The target is a DUF3301 domain-containing protein from Oceanospirillaceae.

Target sequence: MLGWLYFLTACVLLYLFWNRQQQAKSMALKAVRKHCQQEDVQLLDDTLVMSGMAVRRGPGGWRLHREFRFEFSSTGDERYEGKVTLAGRHIIGLRLQAHRIH

Starting minibinder sequence: SEEEIEDILTLINIIILTIFLKDEIEELKDQIEELKEVGGGDEEEEEELKKQIIQTIINIIVLIILIIIHIIVLIIRLILRKLKNQ

In silico complex, binder last:
Amino acid sequence: MLGWLYFLTACVLLYLFWNRQQQAKSMALKAVRKHCQQEDVQLLDDTLVMSGMAVRRGPGGWRLHREFRFEFSSTGDERYEGKVTLAGRHIIGLRLQAHRIH
Amino acid sequence: SEEEIEDILTLINIIILTIFLKDEIEELKDQIEELKEVGGGDEEEEEELKKQIIQTIINIIVLIILIIIHIIVLIIRLILRKLKNQ
């Protein structure tokens, strides 16, 4: 009896966590594309790689912080690295590695 | 005893589910606030946000149901244990 209840609970919690990860990734990607367009650089591969996750205390209390890494090109011949950080639904940081503008 | 261990595990699950529930409620609050800010602007963005809000409400309902089920299971086990000791 308890085995099926614990299994169902685990499945629901995993689903909720997975769903939030996908939402965060989608929101981060949209923000990165917009920022890259504004900086006149090209986002490479159109994908983000999670580089960190932590629960941290912020202005609104304890929130899960997610950090994603991406790559971009300013001239087409080189790759630079960028990072975007989310606190819940909010983008709190977006950084581009120093690059040549030309 | 094994029965006490099962009761403890059920309580731990209730606590975990409550933490997730609080997180989903905070997400709903944030989503509703975003909807107010979008109001009347981008129709596509508004529709997508409404879908996310509906999903969050469903998640909240599911979590509440799971918490209730865990509580009922715990109560039933306590009653049966009391009857067994008679």

All structures and binding outcomes described here were computed rather than measured.

## Step 1: Positions 20, 27 and 49

With Phe20→Leu/Glu27→Asp/Leu49→Pro in place, the binder was predicted to hold the target more loosely. Phe20 had rested against target Leu13 and Leu16, whereas the smaller leucine only grazed Leu13. Asp27 kept a salt bridge to target Arg20 but exchanged Arg89 for Arg63. Pro49 made no lasting contact and may have strained the second helix. No single cause could be assigned, and the starting design was kept.

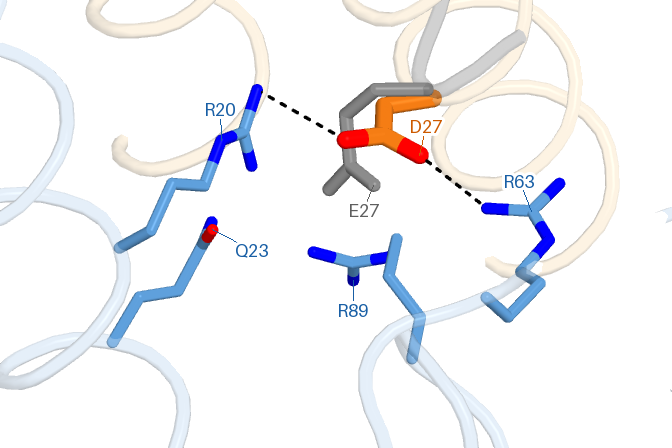
Glu27→Asp near target Arg20, Arg63 and Arg89, with the old side chain gray, the new one orange and target residues blue. The close-ups each come from a single predicted structure, whose polar contacts are dashed; the discussion ignores those that don't recur across predictions.

## Step 2: Position 57

If tested, Ile57→Thr was expected to come out about level with the best design so far. Neither side chain made a stable contact with the target, which probably explained the tolerance. The replacement was not retained.

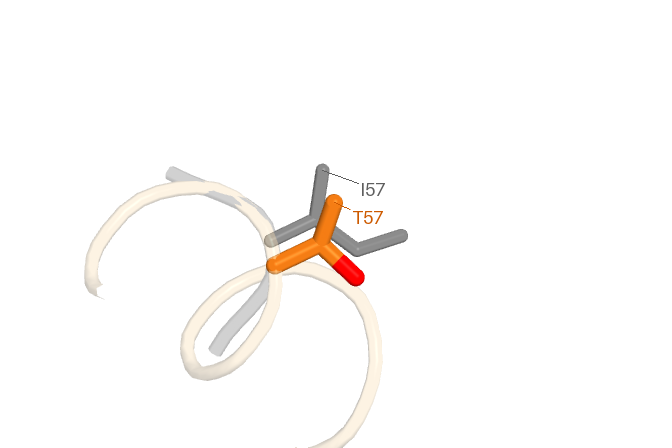
Ile57→Thr, with no target residue near enough to be shown.

## Step 3: Position 31

In this binder, Gln31→Asn reduced predicted binding. Glutamine had lain against target Arg89, and asparagine, with the same amide on a chain one carbon shorter, apparently could not reach it. Gln31 stayed.

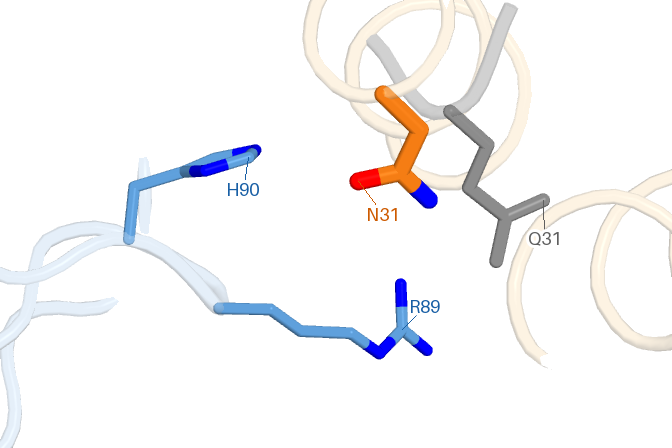
Gln31→Asn near target Arg89 and His90.

## Step 4: Positions 17, 59 and 77

Once Leu17→Phe/Asn59→Gln/Arg77→His was introduced, modelled binding became far weaker. Leu17 had touched target Thr9 and Leu13, binder Asn59 had met target Leu16, and binder Arg77 had met target Leu2. The variant could not be placed reliably on the target, so no new contacts could explain the loss. It was discarded.

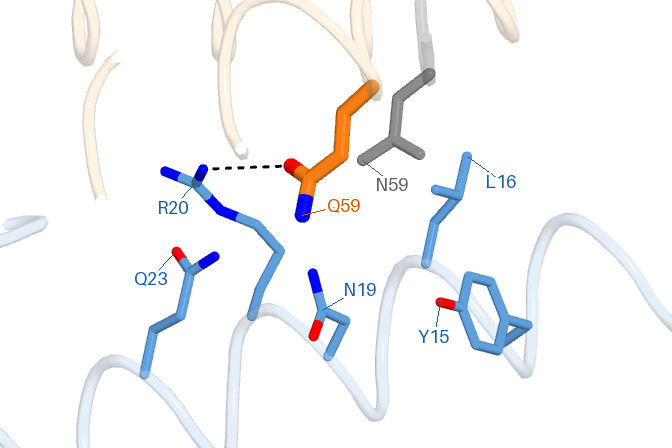
Asn59→Gln near target Tyr15, Leu16, Asn19 and Arg20.

## Step 5: Position 62

Val62→Glu was expected to roughly match the best design so far. Valine had leaned on target Val12, which glutamate only brushed, suggesting that this hydrophobic contact contributed little. Val62 was kept.

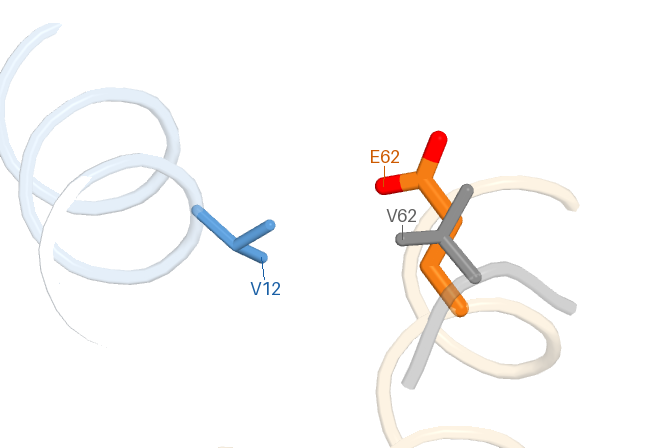
Val62→Glu beside target Val12.

## Step 6: Positions 27, 34 and 69

Glu27→Asp/Glu34→Arg/Ile69→Leu lowered computed binding and was set aside. Asp27 preserved the salt bridges to target Arg20 and Arg89, and binder Leu69 still met target Leu5. Position 34, however, lost its bridge to target Arg89. Reversing a charge near that arginine was a plausible cause, though it was not tried alone.

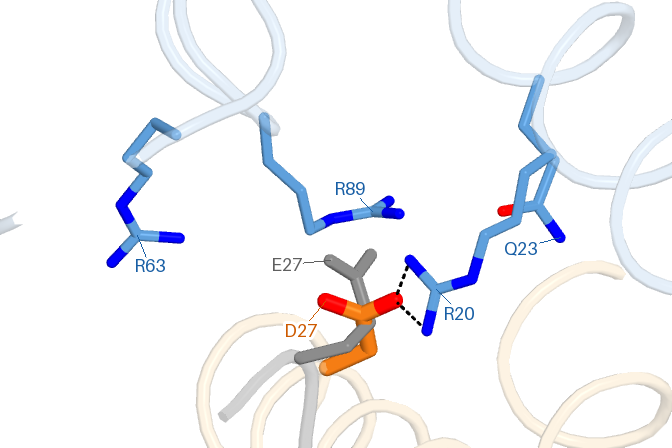
Glu27→Asp among target Arg20, Gln23, Arg63 and Arg89.

## Step 7: Position 6

Carrying Glu6→Asp, the binder was predicted to bind much as before. Both acids touched target Leu2 and made a backbone hydrogen bond with target Tyr6, so side-chain length seemed to matter little here. Glu6 remained.

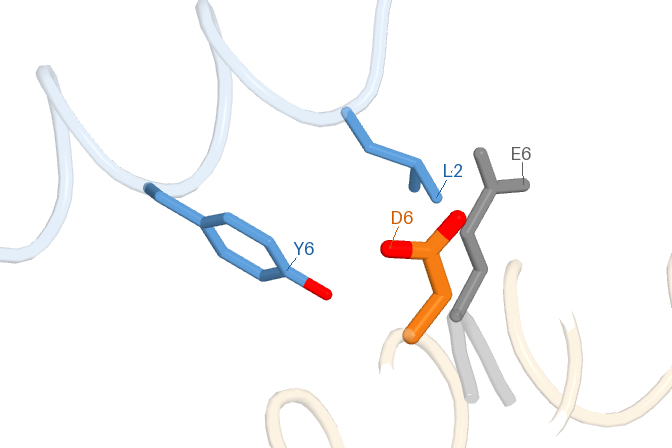
Glu6→Asp beside target Leu2 and Tyr6.

## Step 8: Position 27

If tested, Glu27→Val was expected to fall behind the best design so far. Valine still touched target Arg89 but could not form glutamate's salt bridges to it and to target Arg20. Binder Asp30 also lost its bridge to target Arg63. This single replacement suggested that the basic patch favored a negative charge here, and Glu27 was kept.

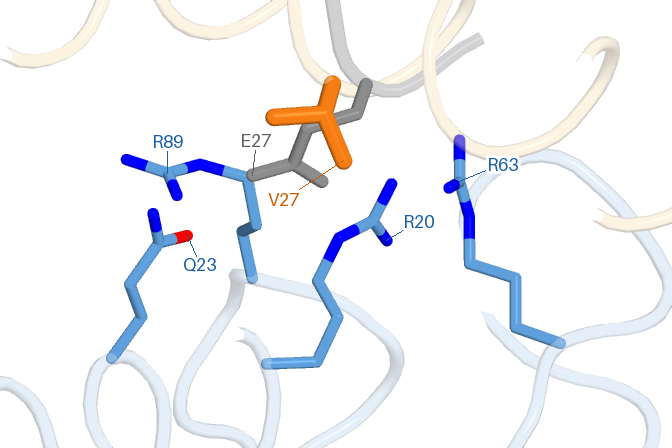
Glu27→Val near target Arg20, Arg63 and Arg89.

## Step 9: Position 23

In this binder, Asp23→Phe boosted predicted binding. Aspartate had made no persistent contact, whereas the phenyl ring settled against Val55 on a target strand, probably burying additional hydrophobic surface. Hydrogen bonds also appeared from binder Glu27 to target Gln23 and from binder Thr56 to target Arg20. The variant became the best design so far.

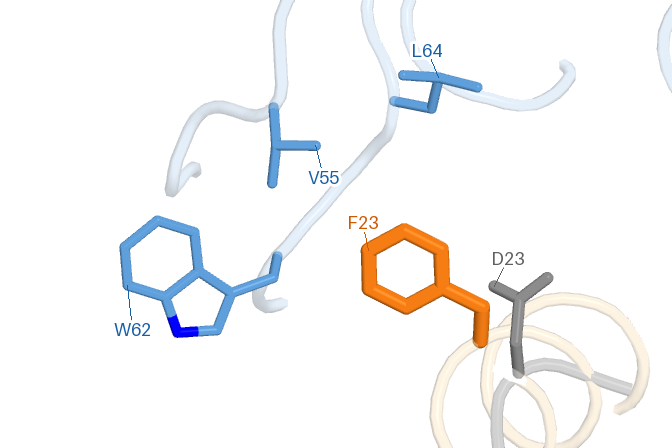
Asp23→Phe near target Val55, Trp62 and Leu64.

## Step 10: Positions 10, 23 and 24

With Thr10→Met/Phe23→Leu/Glu24→Ile, the binder was predicted to bind far more loosely. Met10 touched target Leu2 but gave up the hydrogen bond to target Tyr6. Binder Leu23 no longer reached target Val55, and binder Ile24 could not keep the salt bridge to target Arg20. These losses came together and could not be weighed separately. The variant was dropped.

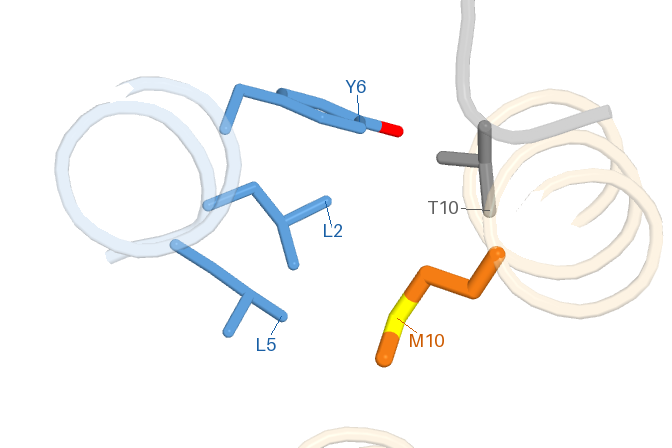
Thr10→Met near target Leu2, Leu5 and Tyr6.

## Step 11: Positions 16, 17 and 55

Ile16→Leu/Leu17→Phe/Gln55→His was expected to trail the best design so far by a wide margin. Position 16 lost only a faint contact, Phe17 still met target Thr9 and Leu13, and binder His55 gained hydrogen bonds to target Tyr15 and Asn19. These local changes did not explain the result. Elsewhere, binder Phe23 and Ile69 parted from target Val55 and Leu5, respectively, perhaps because added bulk shifted the helices. None of the replacements was kept.

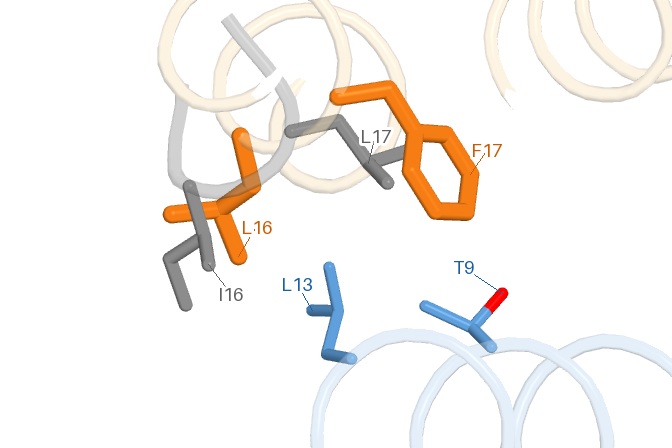
Ile16→Leu/Leu17→Phe beside target Thr9 and Leu13.

## Step 12: Positions 30, 34 and 66

Asp30→Glu/Glu34→Ile/Leu66→Lys sharply reduced computed binding and was rejected. The original acids had paired with target Arg63 and Arg89, and binder Leu66 had covered target Val12. Removing an acid while placing a charge against a hydrophobic surface could have been costly, but no dependable model of the complex emerged to confirm this.

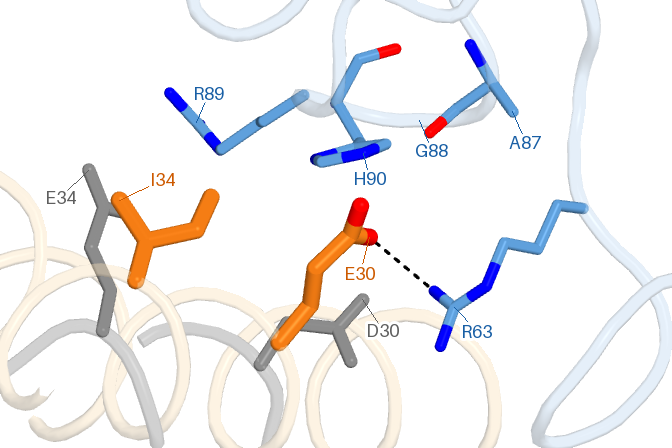
Asp30→Glu/Glu34→Ile near target Arg63, Arg89 and His90.

## Step 13: Position 24

Once Glu24→Asp was made, the binder was predicted to bind more loosely. The salt bridge to target Arg20 survived, but other contacts vanished, including binder Glu26 with target Arg63 and binder Ile69 with target Leu5. The shorter acid may have held its partner at the expense of the wider fit. Glu24 stayed.

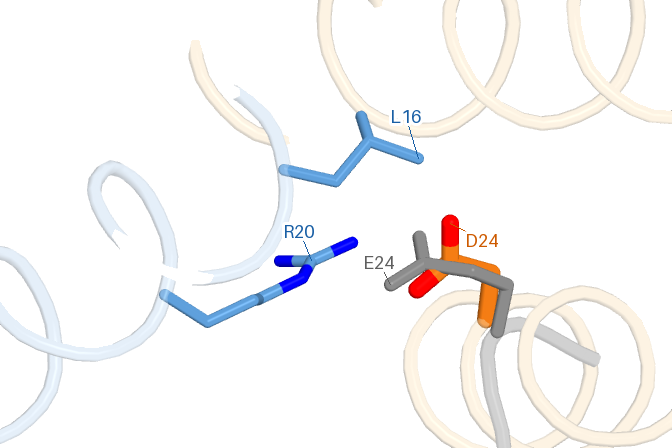
Glu24→Asp beside target Leu16 and Arg20.

## Step 14: Positions 17, 30 and 49

If tested, Leu17→Phe/Asp30→His/Leu49→Phe was expected to finish far behind the best design so far. It removed an acid that had paired with target Arg63 and enlarged the residue facing target Thr9 and Leu13, but its placement was too uncertain to reveal new contacts. Like both earlier Phe17 variants it was discarded, although Phe17 was never examined alone.

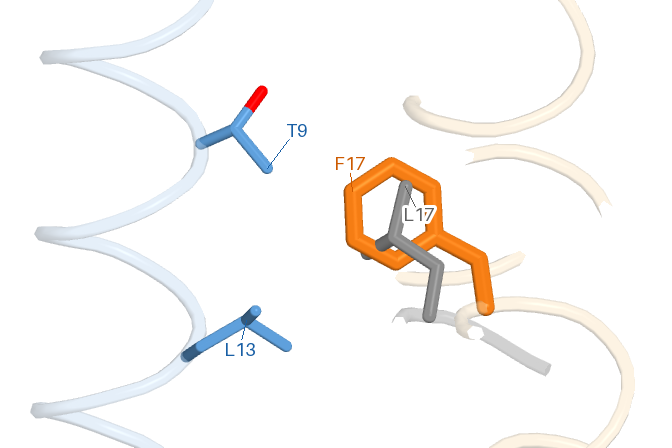
Leu17→Phe beside target Thr9 and Leu13.

## Step 15: Positions 6, 27 and 66

In this binder, Glu6→Asp/Glu27→Leu/Leu66→Ser greatly weakened predicted binding and was not retained. Asp6 lost contact with the target, Leu27 forfeited the salt bridges to target Arg20 and Arg89, and the small, polar binder Ser66 only skimmed target Leu8 and Val12. Because Asp6 had been tolerated in the starting design, the other two replacements were likelier causes.

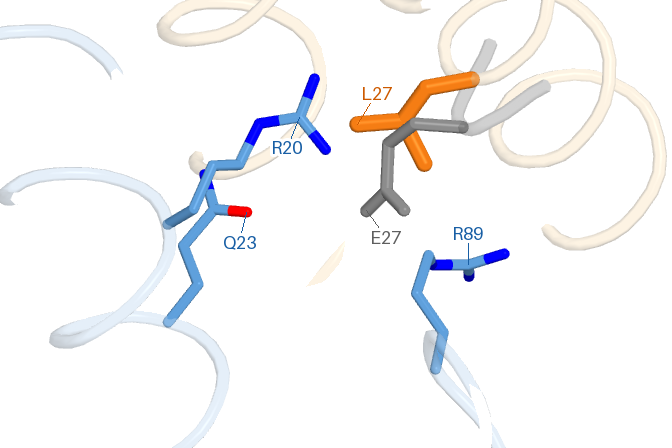
Glu27→Leu near target Arg20, Gln23 and Arg89.

## Step 16: Positions 6, 26 and 52

With Glu6→Gln/Glu26→Gln/Gln52→Glu, the binder was predicted to bind more tightly. Gln6 kept the backbone hydrogen bond with target Tyr6 and touched target Leu2. Binder Gln26 rested against target Arg63 in place of a salt bridge. Position 52 traded hydrogen bonds to target Gln23 and Arg89 for a salt bridge to Arg89. That charge pair may have helped, but its effect was not isolated. All three replacements were carried forward.

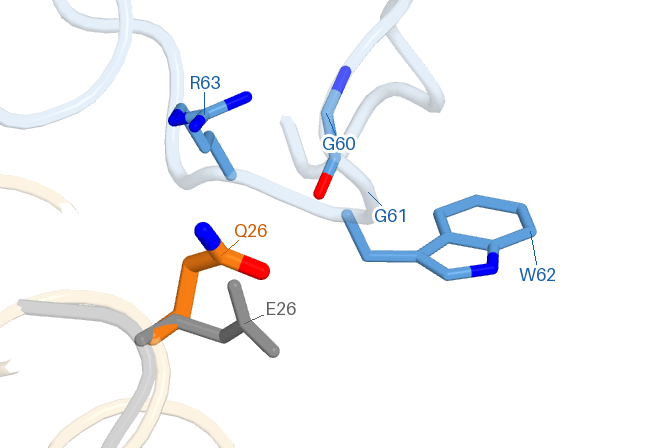
Glu26→Gln near target Gly61, Trp62 and Arg63.

## Step 17: Positions 9, 10 and 26

Leu9→Met/Thr10→Arg/Gln26→Met was expected to rank behind the best design so far. Met9 lost leucine's contact with target Tyr6, although binder Arg10 still hydrogen-bonded to that tyrosine and binder Met26 still met target Arg63. Binder Gln6 lost its contacts and Phe23 left target Val55, suggesting a broader disturbance. The variant was set aside.

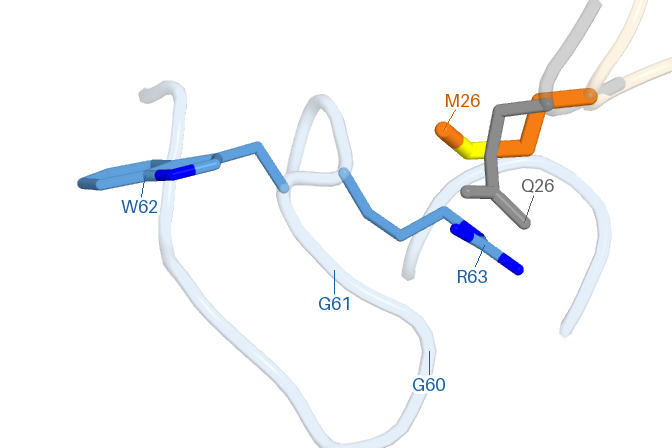
Gln26→Met near target Gly61, Trp62 and Arg63.

## The resulting design

The best design overall carried Glu6→Gln/Asp23→Phe/Glu26→Gln/Gln52→Glu and was predicted to bind far better than the starting design.

Final sequence: SEEEIQDILTLINIIILTIFLKFEIQELKDQIEELKEVGGGDEEEEEELKKEIIQTIINIIVLIILIIIHIIVLIIRLILRKLKNQ

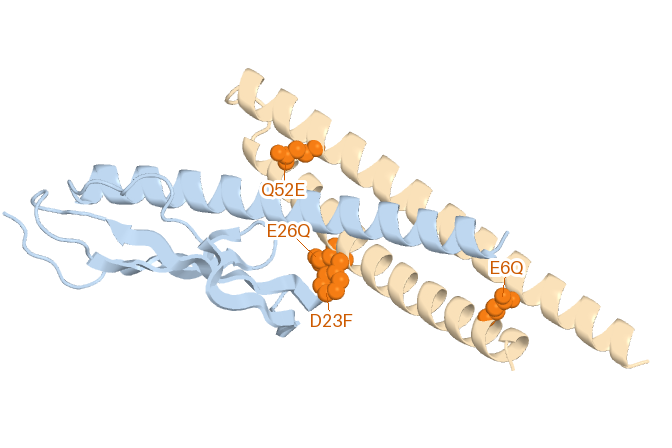
The final complex, with the target pale blue, the binder pale orange and the side chains that differ from the start as orange spheres.

Along the target's helix, the predictions favored hydrophobic binder residues: Leu17, Phe20, Leu63, Leu66 and Ile69 together covered target Leu5, Thr9, Val12, Leu13 and Leu16. Binder Thr10 and His70 added hydrogen bonds to target Tyr6 and Thr9. Phenylalanine at binder position 23, the only replacement to improve predicted binding alone, extended the interface to target Val55, Trp62 and Arg63.

Around target Arg20, Arg63 and Arg89, the predictions favored acids at binder positions 24, 27, 30, 34 and 52. Reach appeared to matter too, since glutamate outperformed aspartate at 24 and glutamine outperformed asparagine at 31. The predictions argued against shortening those two side chains or removing the charge at 27. Less certainly, because the evidence came from combined replacements, they disfavored phenylalanine at 17, a polar or charged residue at 66, and loss of the acid at 34.